# Reviewing a minibinder for a bacterial tetratricopeptide repeat protein

The surface this binder covers on its target, a bacterial tetratricopeptide repeat protein, is largely helical, with a hydrophobic patch flanked by basic side chains.

Target sequence: MSTETHTNASEEPVQASVSLGVADLLKEGDGLAREKKWSEALERYRAAVAFEPANAHIHFLIGSCHFKLNEGPQAREALFRAVSLDPANEKIRTWIYRITGMYPGGQVPEA

Starting binder, 83 residues: HLSEEEKIVAKGRKLLEEREKLEKEEEEGGGEGAVFSPETAAILKKETEIFLDNYEYYINRIKDPKIREEFREVHKELAKLAL

Structure prediction before any mutation:
């Protein structure tokens, strides 16, 4: 049996629903971050990353919140995960350098 | 007169002070009596990025451990505001 017709018809609504959920969480987190409510913003970003665990941008936002909270180890972990997921992202590479001073060559530590 | 190391930290502290004023003005919407125009705000933000991007240059020129610790703290706080 051919699978081509079934694939096109059945998956679009699910994709849109997942995207709206993450987008809403990120919007809420961004608003909280603008109010400098870093812990609450972090909660929203962590919920968002559960839906999109390979989204480098969400990991970057998580790392930024940890940095604002003076939680250095957690900030470094999230930022390095972000750069691992999107190594060519200039914004992520720039901010890792500015925050840590440890990332001049684009290498990402395994741990 | 300030040493070279002290001048580096003083530059960072001045940027930090000015950035704190700018962030407060932008949060409050500016208005009459605002210190920063859009042009001067852009210059300050650019100067901040340049300062942050030169971390290795500055830290390698600071030998006194207490001054190095102060520089690291100033750099961290400035990065928090710029991020």
């Amino acid at each position: 049996m051919s699978t081509e017709t079934h694939t096109n018809a059945s998956e679009e609504p699910v994709q849109a629903s997942v995207s709206l959920g993450v987008a809403d969480l990120l919007k809420e987190g961004d608003g909280l971050a603008r109010e400098k409510k870093w812990s609450e913003a972090l909660e929203r970003y962590r919920a968002a990353v559960a839906f999109e665990p390979a989204n480098a941008h969400i990991h970057f936002l998580i790392g930024s919140c940890h940095f604002k909270l003076n939680e250095g180890p957690q900030a470094r972990e999230a930022l390095f995960r972000a750069v691992s997921l999107d190594p060519a992202n200039e914004k992520i590479r720039t901010w890792i350098y500015r925050i840590t001073g440890m990332y001049p060559g684009g290498q990402v530590p395994e741990a | 007169h300030l040493s070279e190391e002290e001048k580096i930290v003083a530059k960072g502290r001045k940027l930090l002070e000015e950035r704190e004023k700018l962030e407060k003005e932008e949060e409050e919407g500016g208005g009459e009596g605002a210190v920063f125009s859009p042009e001067t705000a852009a210059i300050l933000k650019k100067e901040t990025e340049i300062f942050l991007d030169n971390y290795e240059y500055y830290i390698n020129r600071i030998k006194d451990p207490k001054i190095r610790e102060e520089f690291r703290e100033v750099h961290k706080e400035l990065a928090k505001l710029a991020l």

Binder helix 3 and the C-terminus lie over target F60, S64, F67, K68, N70 and W95. Helix 2 runs along target Y97, R98 and G101, and helix 1 reaches target K36. All structures and outcomes here come from computation, and no affinity has been measured. Every edit is to the binder, and each mutant is made from and compared with the template, meaning the best design so far.

## The F67 patch and the supporting helices

The first mutant is H75Y+A79E. Binder H75 hydrogen-bonds to the backbone of target R98, and binder A79 rests against target F67. Modeling suggests that the binder loses much of its affinity, and no reliable pose emerges. Tyrosine may be unable to reproduce the histidine's bond, or glutamate may put a charge against an aromatic ring; the pair cannot separate these explanations.

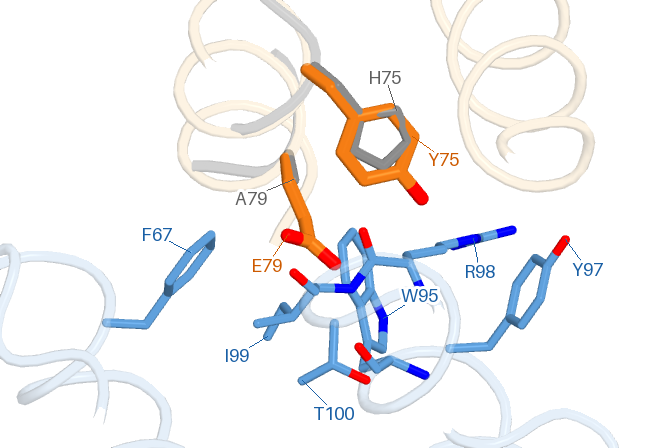
H75Y+A79E overlaid on the template's pose near target F67, W95 and R98, with old side chains gray, new ones orange and target residues blue. These views use one predicted model apiece and draw its polar contacts as dashes; the text goes by what most predictions agree on, which may be fewer bonds.

T40E+I67L changes positions in helices 2 and 3 that have no consistent contact with the target. Predicted binding heads sharply downward, and the complex cannot be modeled with confidence. The contacts do not explain this result.

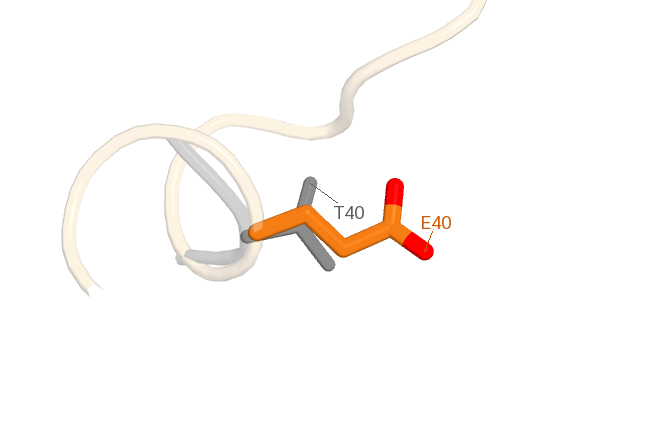
T40E overlaid on the template's pose, with no target residue near enough to draw.

## The R98 edge and the C-terminal residues

In E27R+E49Q+L52S+D53I, binder E27 starts out salt-bridged to target K36. Binder E49 and L52 lean on target R98, while binder D53 pairs with that arginine and makes a backbone hydrogen bond to target Y97. Carrying these edits, the binder is expected to attach far less firmly, with no dependable pose. Removing three acids and adding an arginine probably suits this basic surface poorly, and serine offers less packing than leucine.

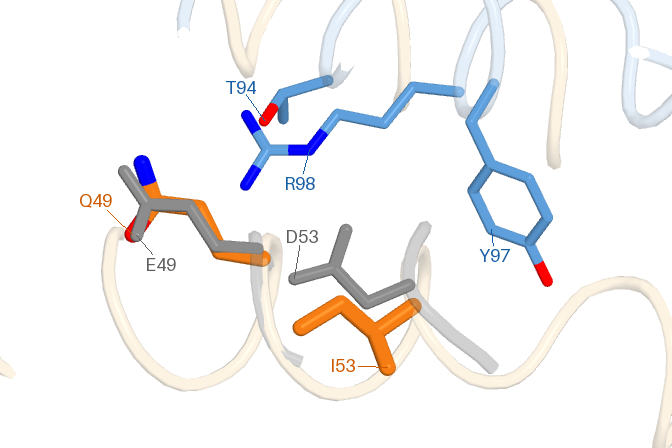
D53I and E49Q placed on the template's pose beside target T94, Y97 and R98.

K80W+L83Y alters the binder's far end. Its K80 lies against target F67 and K68, with hydrogen bonds to K68 and N70, and its L83 touches target F60, S64, F67, K68 and W95. The predicted outcome is a large loss of binding, leaving the binder's placement uncertain. Tryptophan may disrupt the lysine's polar contacts, and tyrosine may bring a hydroxyl into mostly nonpolar surroundings.

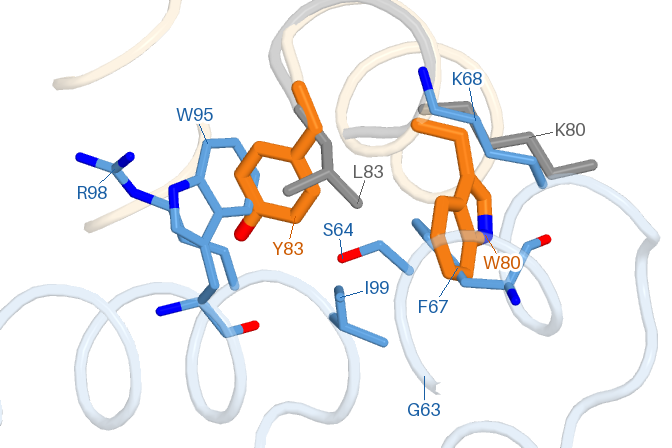
L83Y and K80W overlaid on the template's pose near target S64, F67, K68 and W95.

K7E+T48S+D53S+E56R combines two positions lacking steady target contacts with binder D53, the partner of target Y97 and R98, and binder E56, which sits against Y97. The computed call is that binding is far down, and no convincing complex forms. Serine may be too short to engage target R98, while a new arginine nearby could repel it.

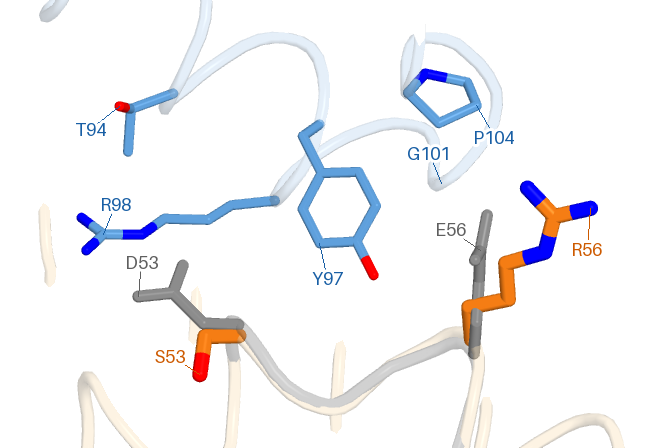
E56R and D53S placed on the template's pose near target Y97, R98 and G101.

L52W+L83Y replaces two binder leucines, the first touching target R98 and the second the patch around target F67 and W95. Against the template, the modeled result is a heavy loss, without a trustworthy pose. Tryptophan could crowd the arginine. Tyrosine at 83 has now appeared in two losses, though never alone.

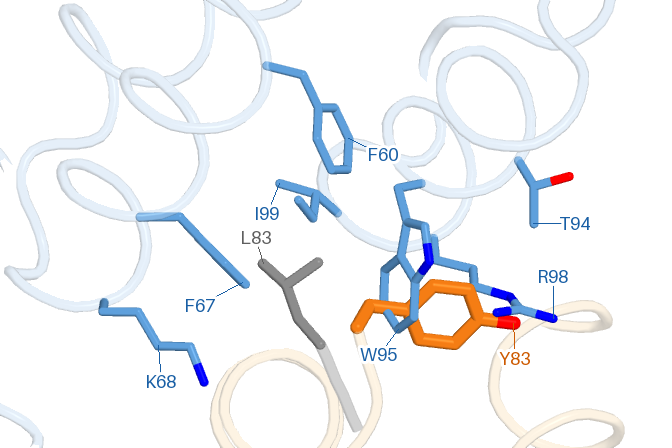
L83Y overlaid on the template's pose among target F60, F67, W95 and I99.

## Helix 2 along Y97 and R98, and its neighbors

E49D+E56N shortens two binder glutamates, which lie against target R98 and Y97 respectively. Modeling suggests that the binder gains affinity, and this mutant becomes the template. Binder D49 keeps its contact with R98 and adds a salt bridge, while binder N56 stays against Y97 and adds a backbone hydrogen bond to it. The shorter side chains seem to place their polar groups better, although either edit could account for the gain.

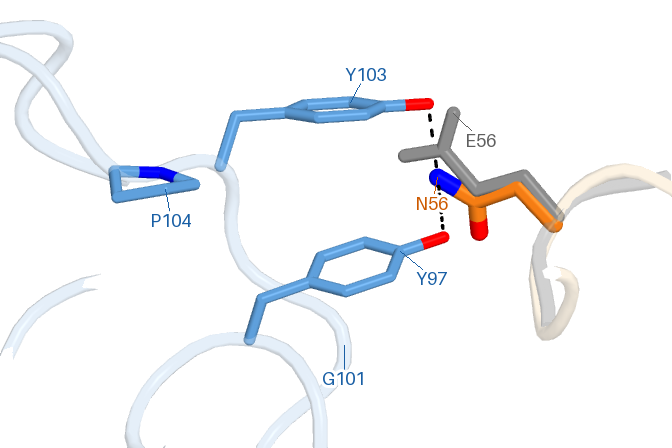
E56N beside target Y97, G101, Y103 and P104.

A42E+E73K changes the charge at two binder positions that do not regularly meet the target. Predicted binding turns steeply downward, and the pose is unresolved. An effect on the binder's own fold is possible, but the contacts offer no explanation.

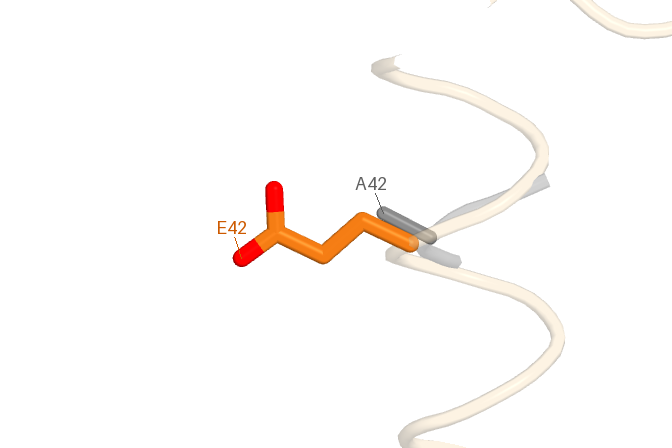
A42E, with no target residue close enough to appear.

Next is D53N+Y55L+I59K+K76H. In the current template, binder D53 forms a salt bridge with target R98, Y55 touches target G101, K76 lies on target F67, and I59 has no lasting target contact. With these edits, the binder is predicted to attach much more firmly, and all four join the template.

Binder N53 hydrogen-bonds to R98 and makes a backbone hydrogen bond to Y97. Binder L55 now rests on Y97, H76 keeps the F67 contact while adding a hydrogen bond to target N70, and K59 still has no steady partner. Better polar pairing on both helices plausibly contributes, but no single edit can take the credit. A negative charge at 53 appears dispensable in this combination.

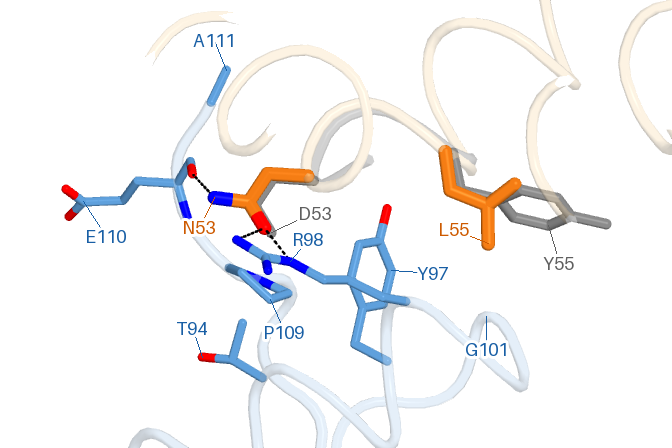
D53N and Y55L near target T94, Y97, R98 and G101.

L52D+L55W+N56Y+K80V touches both of those helices. Binder L52 now contacts target W95 and R98, L55 and N56 lie against target Y97, and N56 also bonds with target Y97 and G101 through backbone atoms. Binder K80 retains its contacts with target F67, K68 and N70. The expected outcome is a large loss of binding, with no credible pose. Likely costs include a charge beside W95, two bulky rings around Y97, and a valine whose side chain cannot hydrogen-bond.

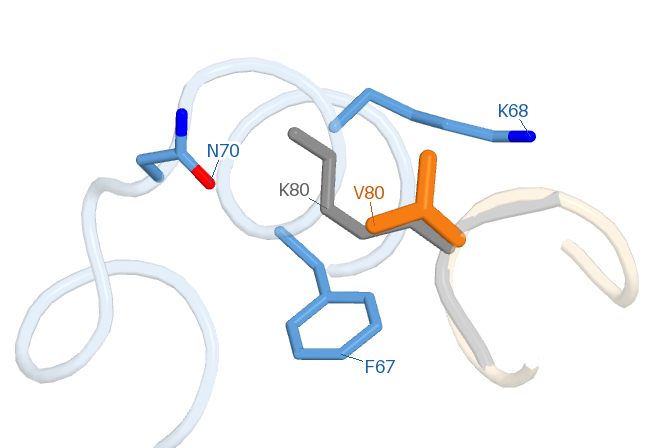
K80V overlaid on the template's pose beside target F67, K68 and N70.

## The K36 contact and the patch around W95

E27S+I50V+A79L+L83F edits binder E27, the salt-bridge partner of target K36, and I50, which has no regular target contact. It also enlarges binder A79, on target F67, and L83, on target F60, S64, F67 and W95. The call from the model is that binding is down, so the template stands.

Binder S27 loses touch with K36, and V50 gains no partner. Binder L79 spreads onto target W95, R98 and I99 as well as F67, and binder F83 adds target L79 and I99 to the leucine's contacts. More contact need not mean a better fit: the lost salt bridge or crowding on helix 3 may outweigh it.

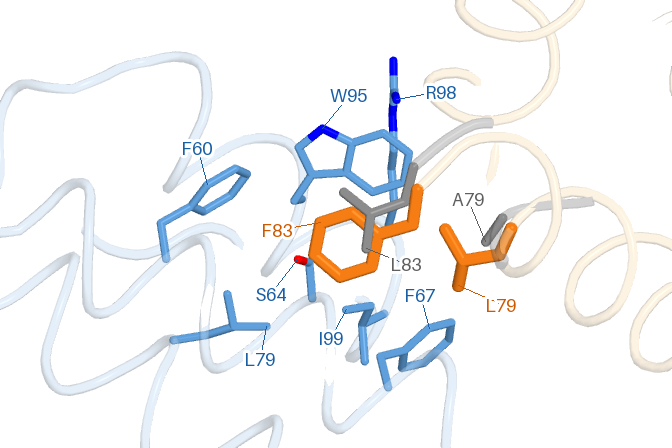
L83F and A79L against target F60, F67, W95, R98 and I99.

N53L+L83M replaces the binder asparagine that bonds to target Y97 and R98, along with the terminal leucine on the hydrophobic patch. Relative to the template, the predicted result is a severe loss, and the binder finds no well-defined position. A leucine side chain cannot hydrogen-bond to R98, and flexible methionine may fill the patch less snugly.

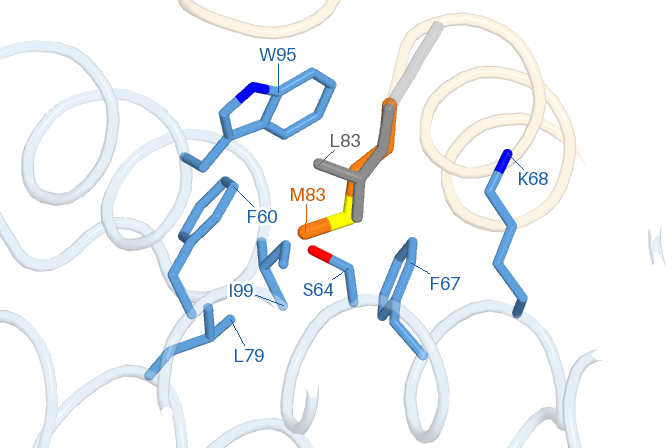
L83M among target F60, S64, F67, W95 and I99.

E27Y+A79M returns to the binder glutamate paired with target K36 and the alanine on target F67. Modeling suggests that the binder loses a great deal of affinity. Binder Y27 lies against target R34 and E35, giving up the salt bridge. Binder M79 reaches target F67, W95, R98 and I99, while binder D49 stops packing against R98. A long side chain at 79 may disturb that arginine, but both losses with a modeled pose also remove E27, so the causes remain entangled.

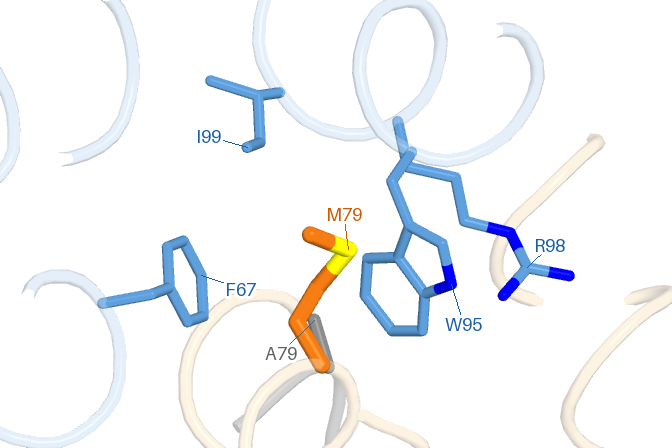
A79M beside target F67, W95, R98 and I99.

L52M+L55G changes the binder leucine that contacts target W95 and R98 and the one that rests on target Y97. The computed direction of binding is sharply downward, with no reliable pose. Glycine removes the side chain that meets Y97 and tends to destabilize helices, so methionine need not be the cause.

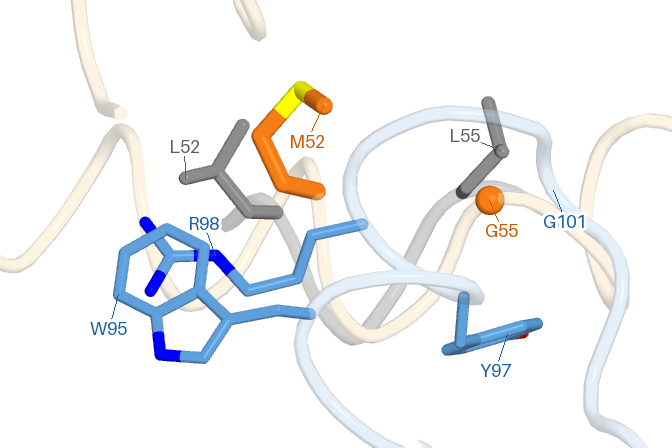
L52M and L55G near target W95, Y97, R98 and G101.

In D49Y+L52R+A79L+L81I, binder D49 begins salt-bridged to target R98, L52 touches target W95 and R98, A79 sits on target F67, and L81 only grazes target K68. Carrying these edits, the binder is expected to hold on far more weakly, and its placement is uncertain. Removing an acid and adding an arginine beside R98 probably works against binding, possibly compounded by bulk at 79.

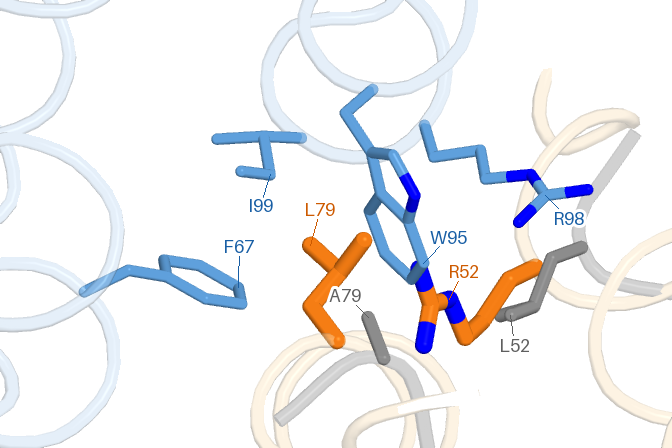
L52R and A79L overlaid on the template's pose near target F67, W95, R98 and I99.

V74I+L83F pairs binder V74, which has no steady target contact, with the terminal leucine on target F60, S64, F67 and W95. The predicted outcome is a gain in binding, and both edits are kept. Binder I74 still lacks a consistent contact, while F83 keeps the leucine's partners and adds target L79 and I99. The ring plausibly fills the patch more completely, although V74I may help indirectly. Since F83 makes the same contacts in E27S+I50V+A79L+L83F, that earlier loss more likely arises from the other edits.

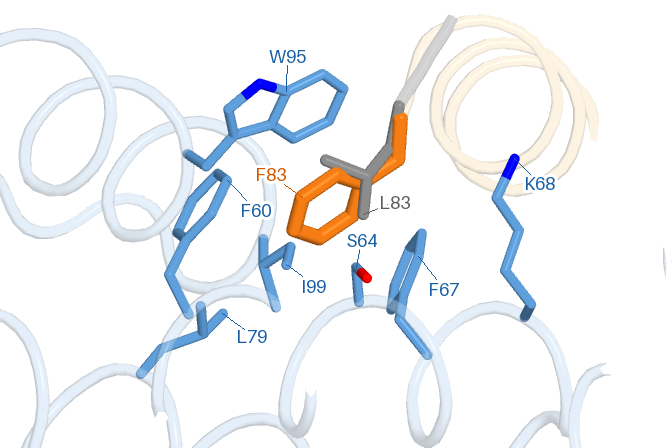
L83F among target F60, S64, F67, L79, W95 and I99.

## What this target wants from a binder

The best design carries E49D+D53N+Y55L+E56N+I59K+V74I+K76H+L83F. It is predicted to bind far better than the starting binder, with a confidently modeled interface.

Final sequence: HLSEEEKIVAKGRKLLEEREKLEKEEEEGGGEGAVFSPETAAILKKETDIFLNNLNYYKNRIKDPKIREEFREIHHELAKLAF

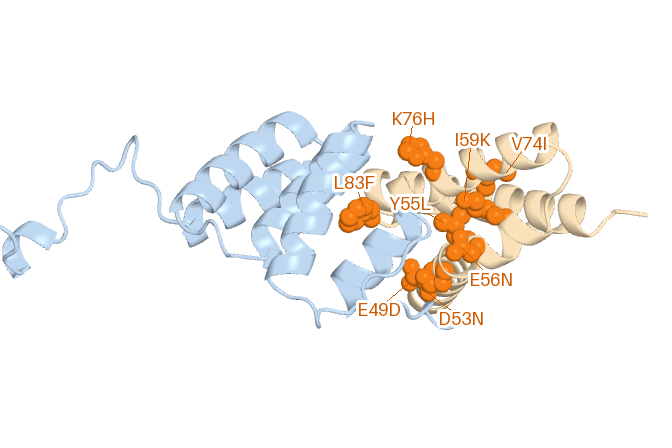
The whole final complex, with the target pale blue, the binder pale orange and side chains that differ from the start shown as orange spheres.

Along target Y97 and R98, the predictions favor short polar side chains interleaved with leucines. Binder D49 supplies the salt bridge, N53 and N56 supply hydrogen bonds, and L52 and L55 provide packing. Binder H75 also bonds to the backbone of R98.

On the hydrophobic patch, they favor phenylalanine at binder position 83 and a small alanine at 79, with A82 against target W95. Binder H76 and K80 combine packing on target F67 with hydrogen bonds to target N70. Binder E23 and E27 provide acidic partners for target K36.

The predictions argue against positive charge on helix 2 near target R98, hydrophobic replacements at binder 53, larger residues at 79, tyrosine at 83 and loss of the acid at 27. Every mutant combines edits, so these preferences are inferences. Positions away from the target also deserve caution, since two mutants confined to them bring large predicted losses.